Engineer: The target is a NACHT-NTPase and P-loop NTPases N-terminal domain-containing protein from Hypocreomycetidae: MSGLEPLAALGLACNILQIVEVGRQTIQLAKVVYDNRSLDPTLEDRTSSLQKISTDIKNVNVPQRWPELQRVVDVCFAAARELQEKVDFLLRNAKPGSRLSAMKIAAKANRHKGRLDSLRKKLDDAEKTMQTGLLASLW

The starting minibinder, our first template, is: MSEEDLNLVLRIFYLMMRRIERGLLGEQADRIFEIVREVVSGDPEAVRLIRRYARKVIRALRKGDKKRAIRLLERLSKRLIKYQASQ

In silico complex, binder last:
Amino acid sequence: MSGLEPLAALGLACNILQIVEVGRQTIQLAKVVYDNRSLDPTLEDRTSSLQKISTDIKNVNVPQRWPELQRVVDVCFAAARELQEKVDFLLRNAKPGSRLSAMKIAAKANRHKGRLDSLRKKLDDAEKTMQTGLLASLW
Amino acid sequence: MSEEDLNLVLRIFYLMMRRIERGLLGEQADRIFEIVREVVSGDPEAVRLIRRYARKVIRALRKGDKKRAIRLLERLSKRLIKYQASQ
Repeated sequence: MSGLEPLAALGLACNILQIVEVGRQTIQLAKVVYDNRSLDPTLEDRTSSLQKISTDIKNVNVPQRWPELQRVVDVCFAAARELQEKVDFLLRNAKPGSRLSAMKIAAKANRHKGRLDSLRKKLDDAEKTMQTGLLASLW
Repeated sequence: MSEEDLNLVLRIFYLMMRRIERGLLGEQADRIFEIVREVVSGDPEAVRLIRRYARKVIRALRKGDKKRAIRLLERLSKRLIKYQASQ
């Protein structure tokens, strides 16, 4: 298996894509909470998935031929961590029938949604960088 | 073909589908299919099935037919899942 570097690059690219996809889904669910104050029960599952994927990607060795990939991994990990913190806030404060909880979520909702949009852009940019670098790494 | 190998191959095919939307050359796809066949090289039936679909996907990409290339990858994924389940 002297060609393990190309397979390792593909595997890591797949992991990055997975964290980007789960992150996108989680951001969408989180924005719904800010828009409609309606907690989707799958949000907690997305948080668990995000935590697992972030841990897996943190432990992966980056191929020497693709040093830009380390920056992509770092961006994805940081975005996933911040997204986790945002979702934990929502899970604590999205209580049905509580006026105080609704006020906490409504407070600065536009700022929170703006930050979620920024996280989405970081994930999109990370995927683009990964896709460009993957082609260069394989050829 | 092990379940672990199948899962990796399916993830690589999904990555290819996302890449095809942005532009993937037939020669680039050929390289990825070569790596995939090495992953499952211990299973001649899986290799043969992947080789057959690889030719079709590469032909579609050379014609610029991205939607057909993606549909072929989806079909190959389903065929490999069925094949693994019959083991």

Where do they meet?

Analyst: The binder's first two helices cover a mostly helical site, spanning target Pro6 to Arg24 and Glu127 to Trp139. A hydrophobic patch including Leu10, Leu17, Met130 and Leu134 borders the charged Glu21, Arg24 and Glu127. All structures and binding effects here are computed predictions, not measurements.

Engineer: What about leucine in place of binder Arg19, which touches target Gln131 and Leu135, and methionine in place of loop residue Leu24, which grazes Leu135?

Analyst: Predicted binding is improved, and this mutant becomes the template. Both new side chains touch those two target residues, and binder Arg22 gains a hydrogen bond to Gln131. Nonpolar cover probably suits Leu135, though neither substitution is isolated.

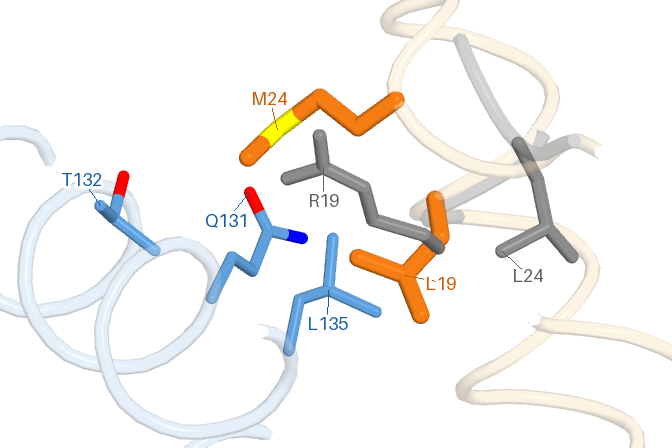
Leucine at 19 and methionine at 24 near target Gln131 and Leu135, with old side chains gray, new ones orange and target residues blue. These views use one predicted model apiece and draw its polar contacts as dashes; the text counts only contacts that most of the models share.

Engineer: And tyrosine in place of Ile12, which contacts target Leu10, with isoleucine in place of Leu25, which brushes target Leu135?

Analyst: Predicted binding is essentially unchanged, so the template stays. The tyrosine adds target Leu7 and Cys14, and the isoleucine reaches Trp139, but binder Arg22 loses its salt bridge to target Glu127. Gains and losses may cancel.

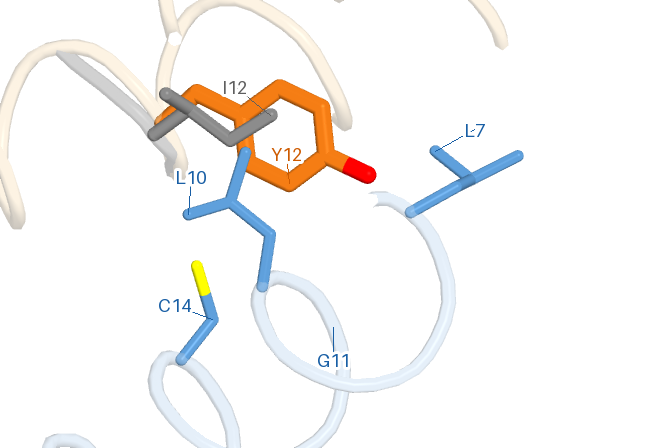
Tyrosine at 12 beside target Leu7, Leu10 and Cys14.

Engineer: Binder Tyr14 touches target Leu17 and hydrogen-bonds to Glu21, while binder Arg22 meets target Glu127, Lys128 and Gln131. Suppose we put proline in place of Tyr14 and histidine in place of Arg22?

Analyst: Predicted affinity falls sharply. The binder shifts, the proline makes no lasting contact, and the histidine lands on target Leu17 and Glu21. Proline lacks a backbone amide hydrogen and may distort the first helix.

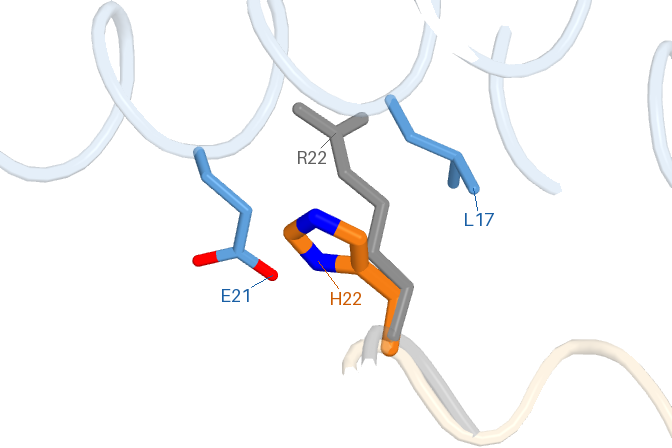
Histidine at 22 near target Leu17 and Glu21, with the old binder laid onto the new pose.

Engineer: Binder Arg18 touches target Leu17 and forms salt bridges with Glu21 and Glu127; binder Arg31 grazes target Pro6 and Leu138. How about glutamate in place of Arg18 and aspartate in place of Arg31?

Analyst: That pair is predicted to be very harmful. The aspartate has no stable partner, and the new glutamate faces both target glutamates, probably replacing attraction with repulsion.

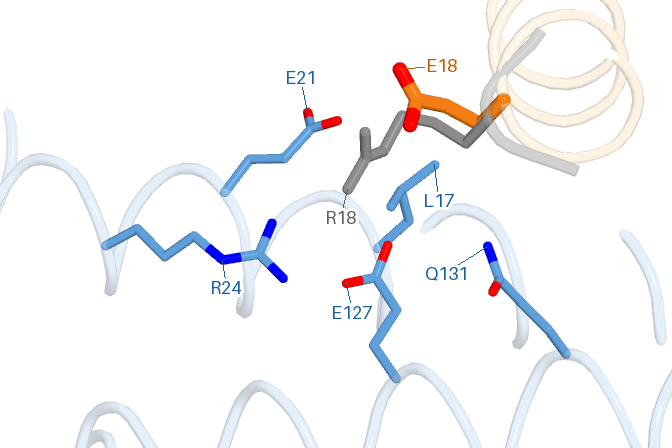
Glutamate at 18 near target Glu21, Arg24 and Glu127.

Engineer: Binder Leu15 sits against target Cys14, Leu17, Met130 and Leu134, and binder Leu19 against Gln131 and Leu135. What of alanine in place of Leu15 and phenylalanine in place of Leu19?

Analyst: The mutant is predicted to bind far more weakly. Phenylalanine adds target Met130 and Leu134, but alanine only skims Cys14 and Leu17. The ring apparently cannot make up for the missing leucine.

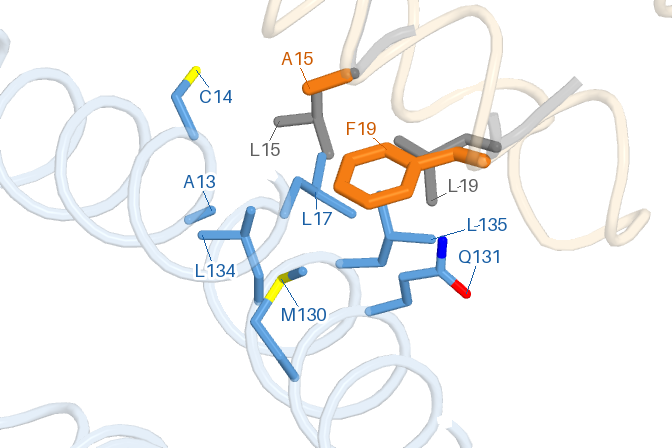
Alanine at 15 and phenylalanine at 19 among target Leu17, Met130, Leu134 and Leu135.

Engineer: Then threonine in place of Leu15, on that hydrophobic patch, and lysine in place of the salt-bridging Arg18?

Analyst: Predicted binding is much weaker. Each new residue keeps only target Leu17. Threonine is probably too short and polar for the patch, and the lysine forms neither salt bridge, so both may contribute.

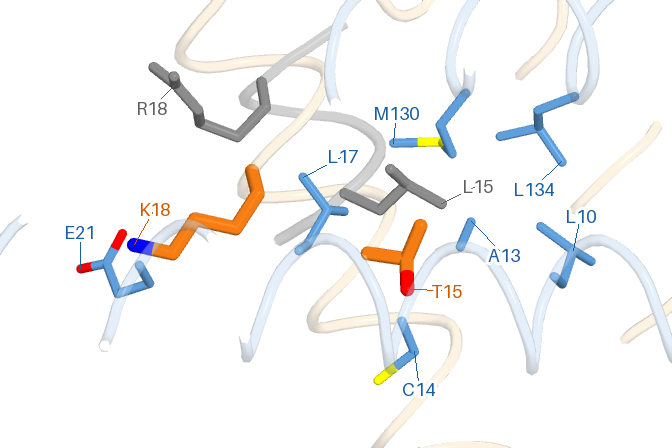
Threonine at 15 and lysine at 18 near target Leu17, Glu21 and Met130.

Engineer: What about tyrosine in place of that same Leu15, and tryptophan in place of Arg22, beside target Glu127, Lys128 and Gln131?

Analyst: Predicted binding is greatly reduced. No reliable arrangement of the complex emerges, so crowding by the large rings is only a guess.

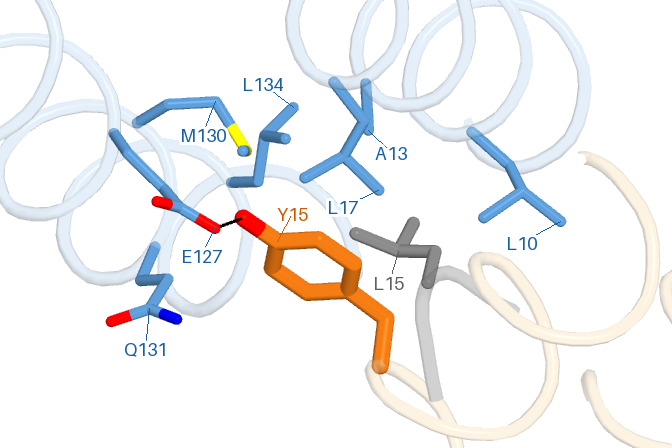
Tyrosine at 15 with target Leu17, Met130 and Leu134.

Engineer: Binder Arg22 pairs with target Glu127 but also lies near the like-charged Arg24. Suppose we use glutamine in place of Arg22, and threonine in place of Ser77, which has no regular target contact?

Analyst: These are predicted to be harmless, without displacing the template. Glutamine keeps just the hydrogen bond to target Gln131, and threonine stays off the interface. Losing an attraction and a repulsion together may even out.

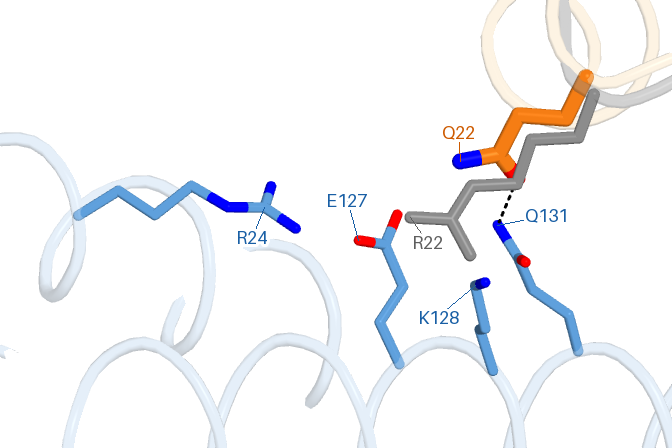
Glutamine at 22 near target Arg24, Glu127 and Gln131.

Engineer: And histidine in place of Arg22, at that charged edge, with lysine in place of Arg11, which touches target Cys14 and hydrogen-bonds to Asn15?

Analyst: Predicted affinity rises, and both substitutions join the template. Lysine keeps only Cys14. Histidine rests against target Glu127, Lys128 and Gln131, hydrogen-bonding to the last. It may preserve packing while avoiding repulsion from target Arg24, though credit belongs to the pair. Its earlier appearance alongside proline involved a different pose.

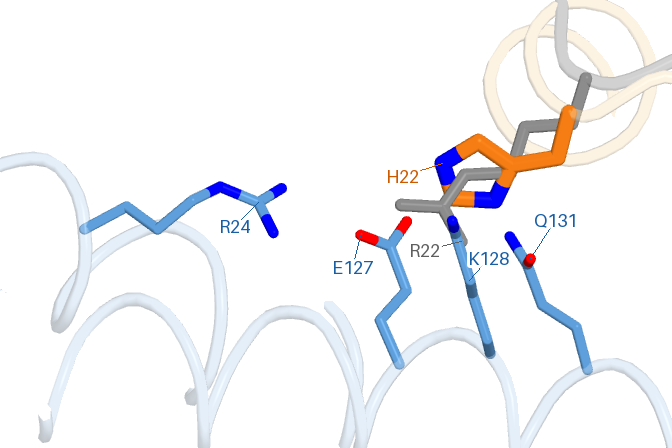
Histidine at 22 beside target Glu127, Lys128 and Gln131.

Engineer: Binder Arg18 now touches target Leu17 and bridges to Glu127, and binder Val39 contacts target Leu7. What about lysine in place of Arg18 and glycine in place of Val39?

Analyst: Predicted affinity falls steeply. Lysine pairs with target Glu21 instead, glycine hardly reaches Leu7, and binder His22 loses target Glu127 and Lys128. Positive charge alone may not suffice, although glycine could also loosen the second helix.

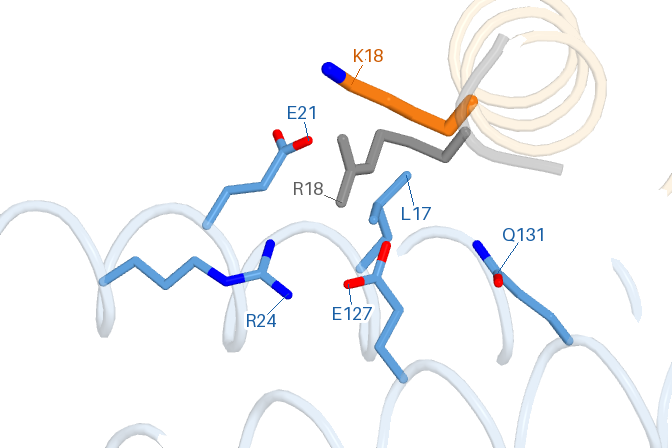
Lysine at 18 near target Leu17, Glu21 and Glu127.

Engineer: How about arginine in place of Tyr14, the partner of target Leu17 and Glu21, and valine in place of Leu15, on the hydrophobic patch?

Analyst: The combination is predicted to be strongly harmful. Arginine merely brushes Leu17 and forms no salt bridge. Valine touches target Ala13 and Cys14 but misses Met130 and Leu134, suggesting that leucine's reach matters.

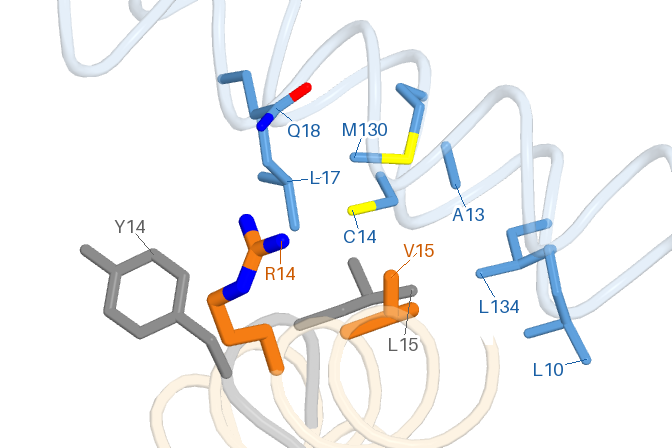
Arginine at 14 and valine at 15 near target Ala13, Cys14 and Leu17.

Engineer: Binder Arg31 touches target Pro6, and binder Ile35 covers Pro6, Leu7 and Leu10. What happens with lysine in place of Arg31 and valine in place of Ile35?

Analyst: Predicted binding is about the same, and the template stands. Valine keeps both leucines, while lysine grazes target Leu138 and Trp139. Contact with Pro6 seems dispensable.

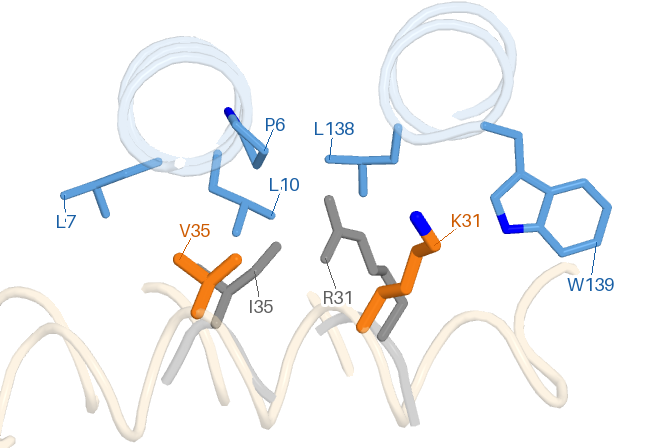
Lysine at 31 and valine at 35 near target Pro6, Leu7, Leu10 and Trp139.

Engineer: And glutamate in place of Arg18, the partner of target Glu127, with methionine in place of Leu19, next to target Gln131 and Leu135?

Analyst: Predicted binding is far weaker, with no trustworthy placement of the binder. Charge repulsion would fit the earlier glutamate mutant, but methionine's part is unknown.

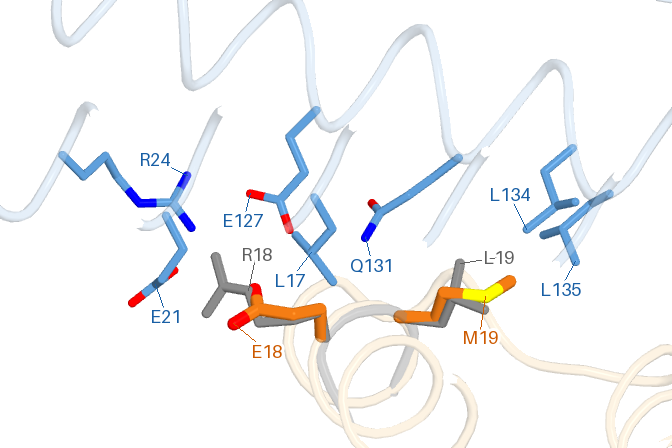
Glutamate at 18 and methionine at 19, laid onto the template's pose, near target Glu21, Glu127 and Leu135.

Engineer: What of glutamine in place of that salt-bridging Arg18, and tyrosine in place of Glu27, which has no consistent target contact?

Analyst: Predicted binding is reduced. Tyrosine reaches target Trp139, but glutamine keeps only Leu17, and binder His22 loses target Glu127 and Lys128. The lost salt bridge probably outweighs the aromatic contact.

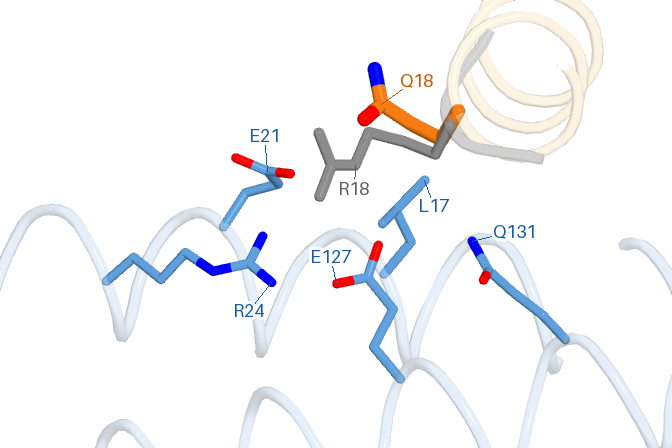
Glutamine at 18 near target Leu17, Glu21 and Glu127.

Engineer: Suppose we take valine in place of Ile12, against target Leu10, and lysine in place of Leu19, against target Gln131 and Leu135?

Analyst: This mutant is predicted to bind much more weakly. Valine only skims target Leu10 and Cys14. Lysine keeps the old partners, but binder His22 loses its hydrogen bond to target Gln131 and two neighbouring contacts. Thinner packing and a charge beside Leu135 could both be costly.

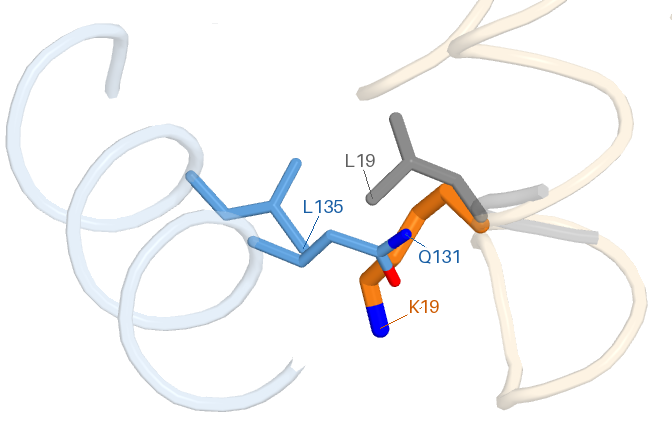
Lysine at 19 beside target Gln131 and Leu135.

Engineer: And threonine in place of Leu8, which grazes target Leu7, with phenylalanine in place of Tyr14, which hydrogen-bonds to target Glu21?

Analyst: Predicted affinity falls. Threonine still grazes Leu7, and phenylalanine touches target Leu17 and Glu21 without the hydrogen bond. The missing hydroxyl is a plausible cause, though not isolated.

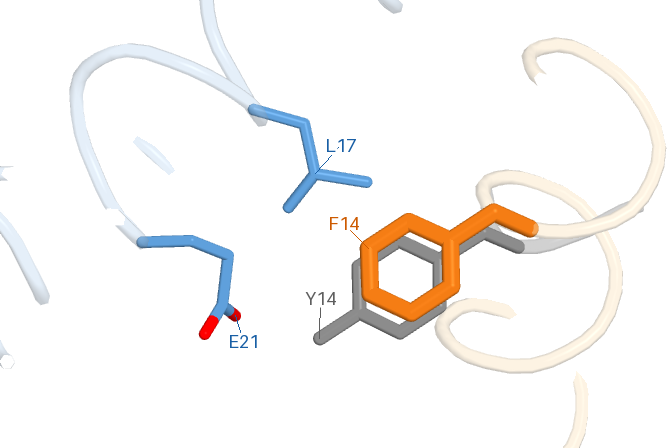
Phenylalanine at 14 beside target Leu17 and Glu21.

Engineer: How about threonine in place of Leu19, by target Gln131 and Leu135, and isoleucine in place of Gln28, which touches target Trp139?

Analyst: Predicted binding is much reduced. Isoleucine adds Leu135, but threonine loses it and scarcely meets Gln131. Binder Tyr14 also loses its hydrogen bond. A short polar residue at 19 probably leaves the first helix poorly seated.

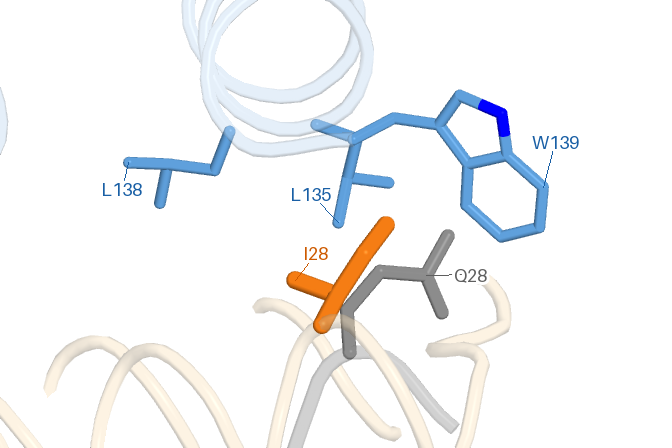
Isoleucine at 28 near target Leu135, Leu138 and Trp139.

Engineer: What about histidine in place of both Tyr14 and Arg18, the respective partners of target Glu21 and Glu127?

Analyst: That is predicted to be harmful. Both histidines touch target Leu17 and hydrogen-bond to the respective glutamates, but the salt bridge disappears, and binder Leu19 loses target Leu135. Mostly neutral histidine probably cannot match arginine's charge and reach.

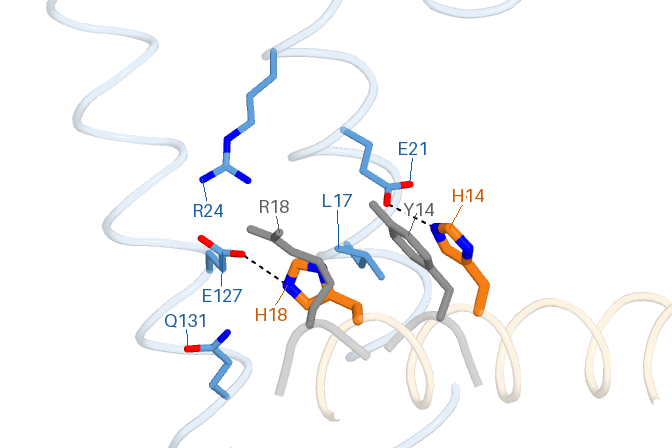
Histidines at 14 and 18 near target Leu17, Glu21 and Glu127.

Engineer: Which design comes out best overall?

Analyst: The template carrying Lys11, Leu19, His22 and Met24. It is predicted to bind far more tightly than the start, with a confidently modelled interface: MSEEDLNLVLKIFYLMMRLIEHGMLGEQADRIFEIVREVVSGDPEAVRLIRRYARKVIRALRKGDKKRAIRLLERLSKRLIKYQASQ

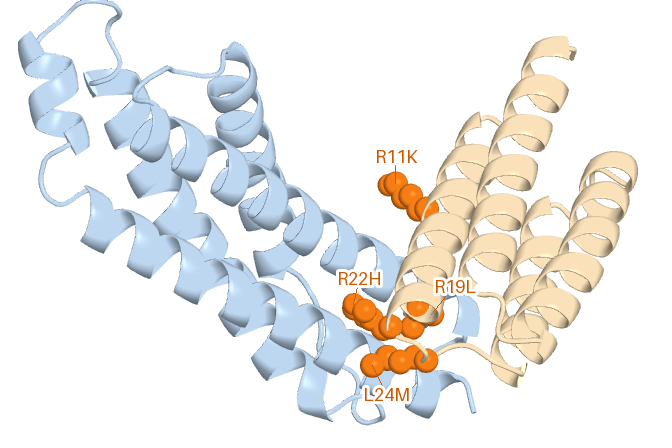
The final complex, with the target pale blue, the binder pale orange and side chains differing from the start as orange spheres.

Engineer: So what does this target want from a binder?

Analyst: Substitutions come in pairs, so single-position lessons are inferences. The predictions favor a first helix with leucine at 15 filling the hydrophobic patch, tyrosine at 14 bonding to target Glu21, arginine at 18 pairing with target Glu127, and leucine at 19 covering target Leu135. Histidine at 22 and methionine at 24 suit the area around target Gln131. Nonpolar side chains at binder positions 12, 32, 35 and 39 cover target Leu7 and Leu10, with some latitude in size at 12 and 35. The predictions disfavor proline in the first helix, shorter or much bulkier residues at 15, polar ones at 19, and replacing Arg18, especially with an acid.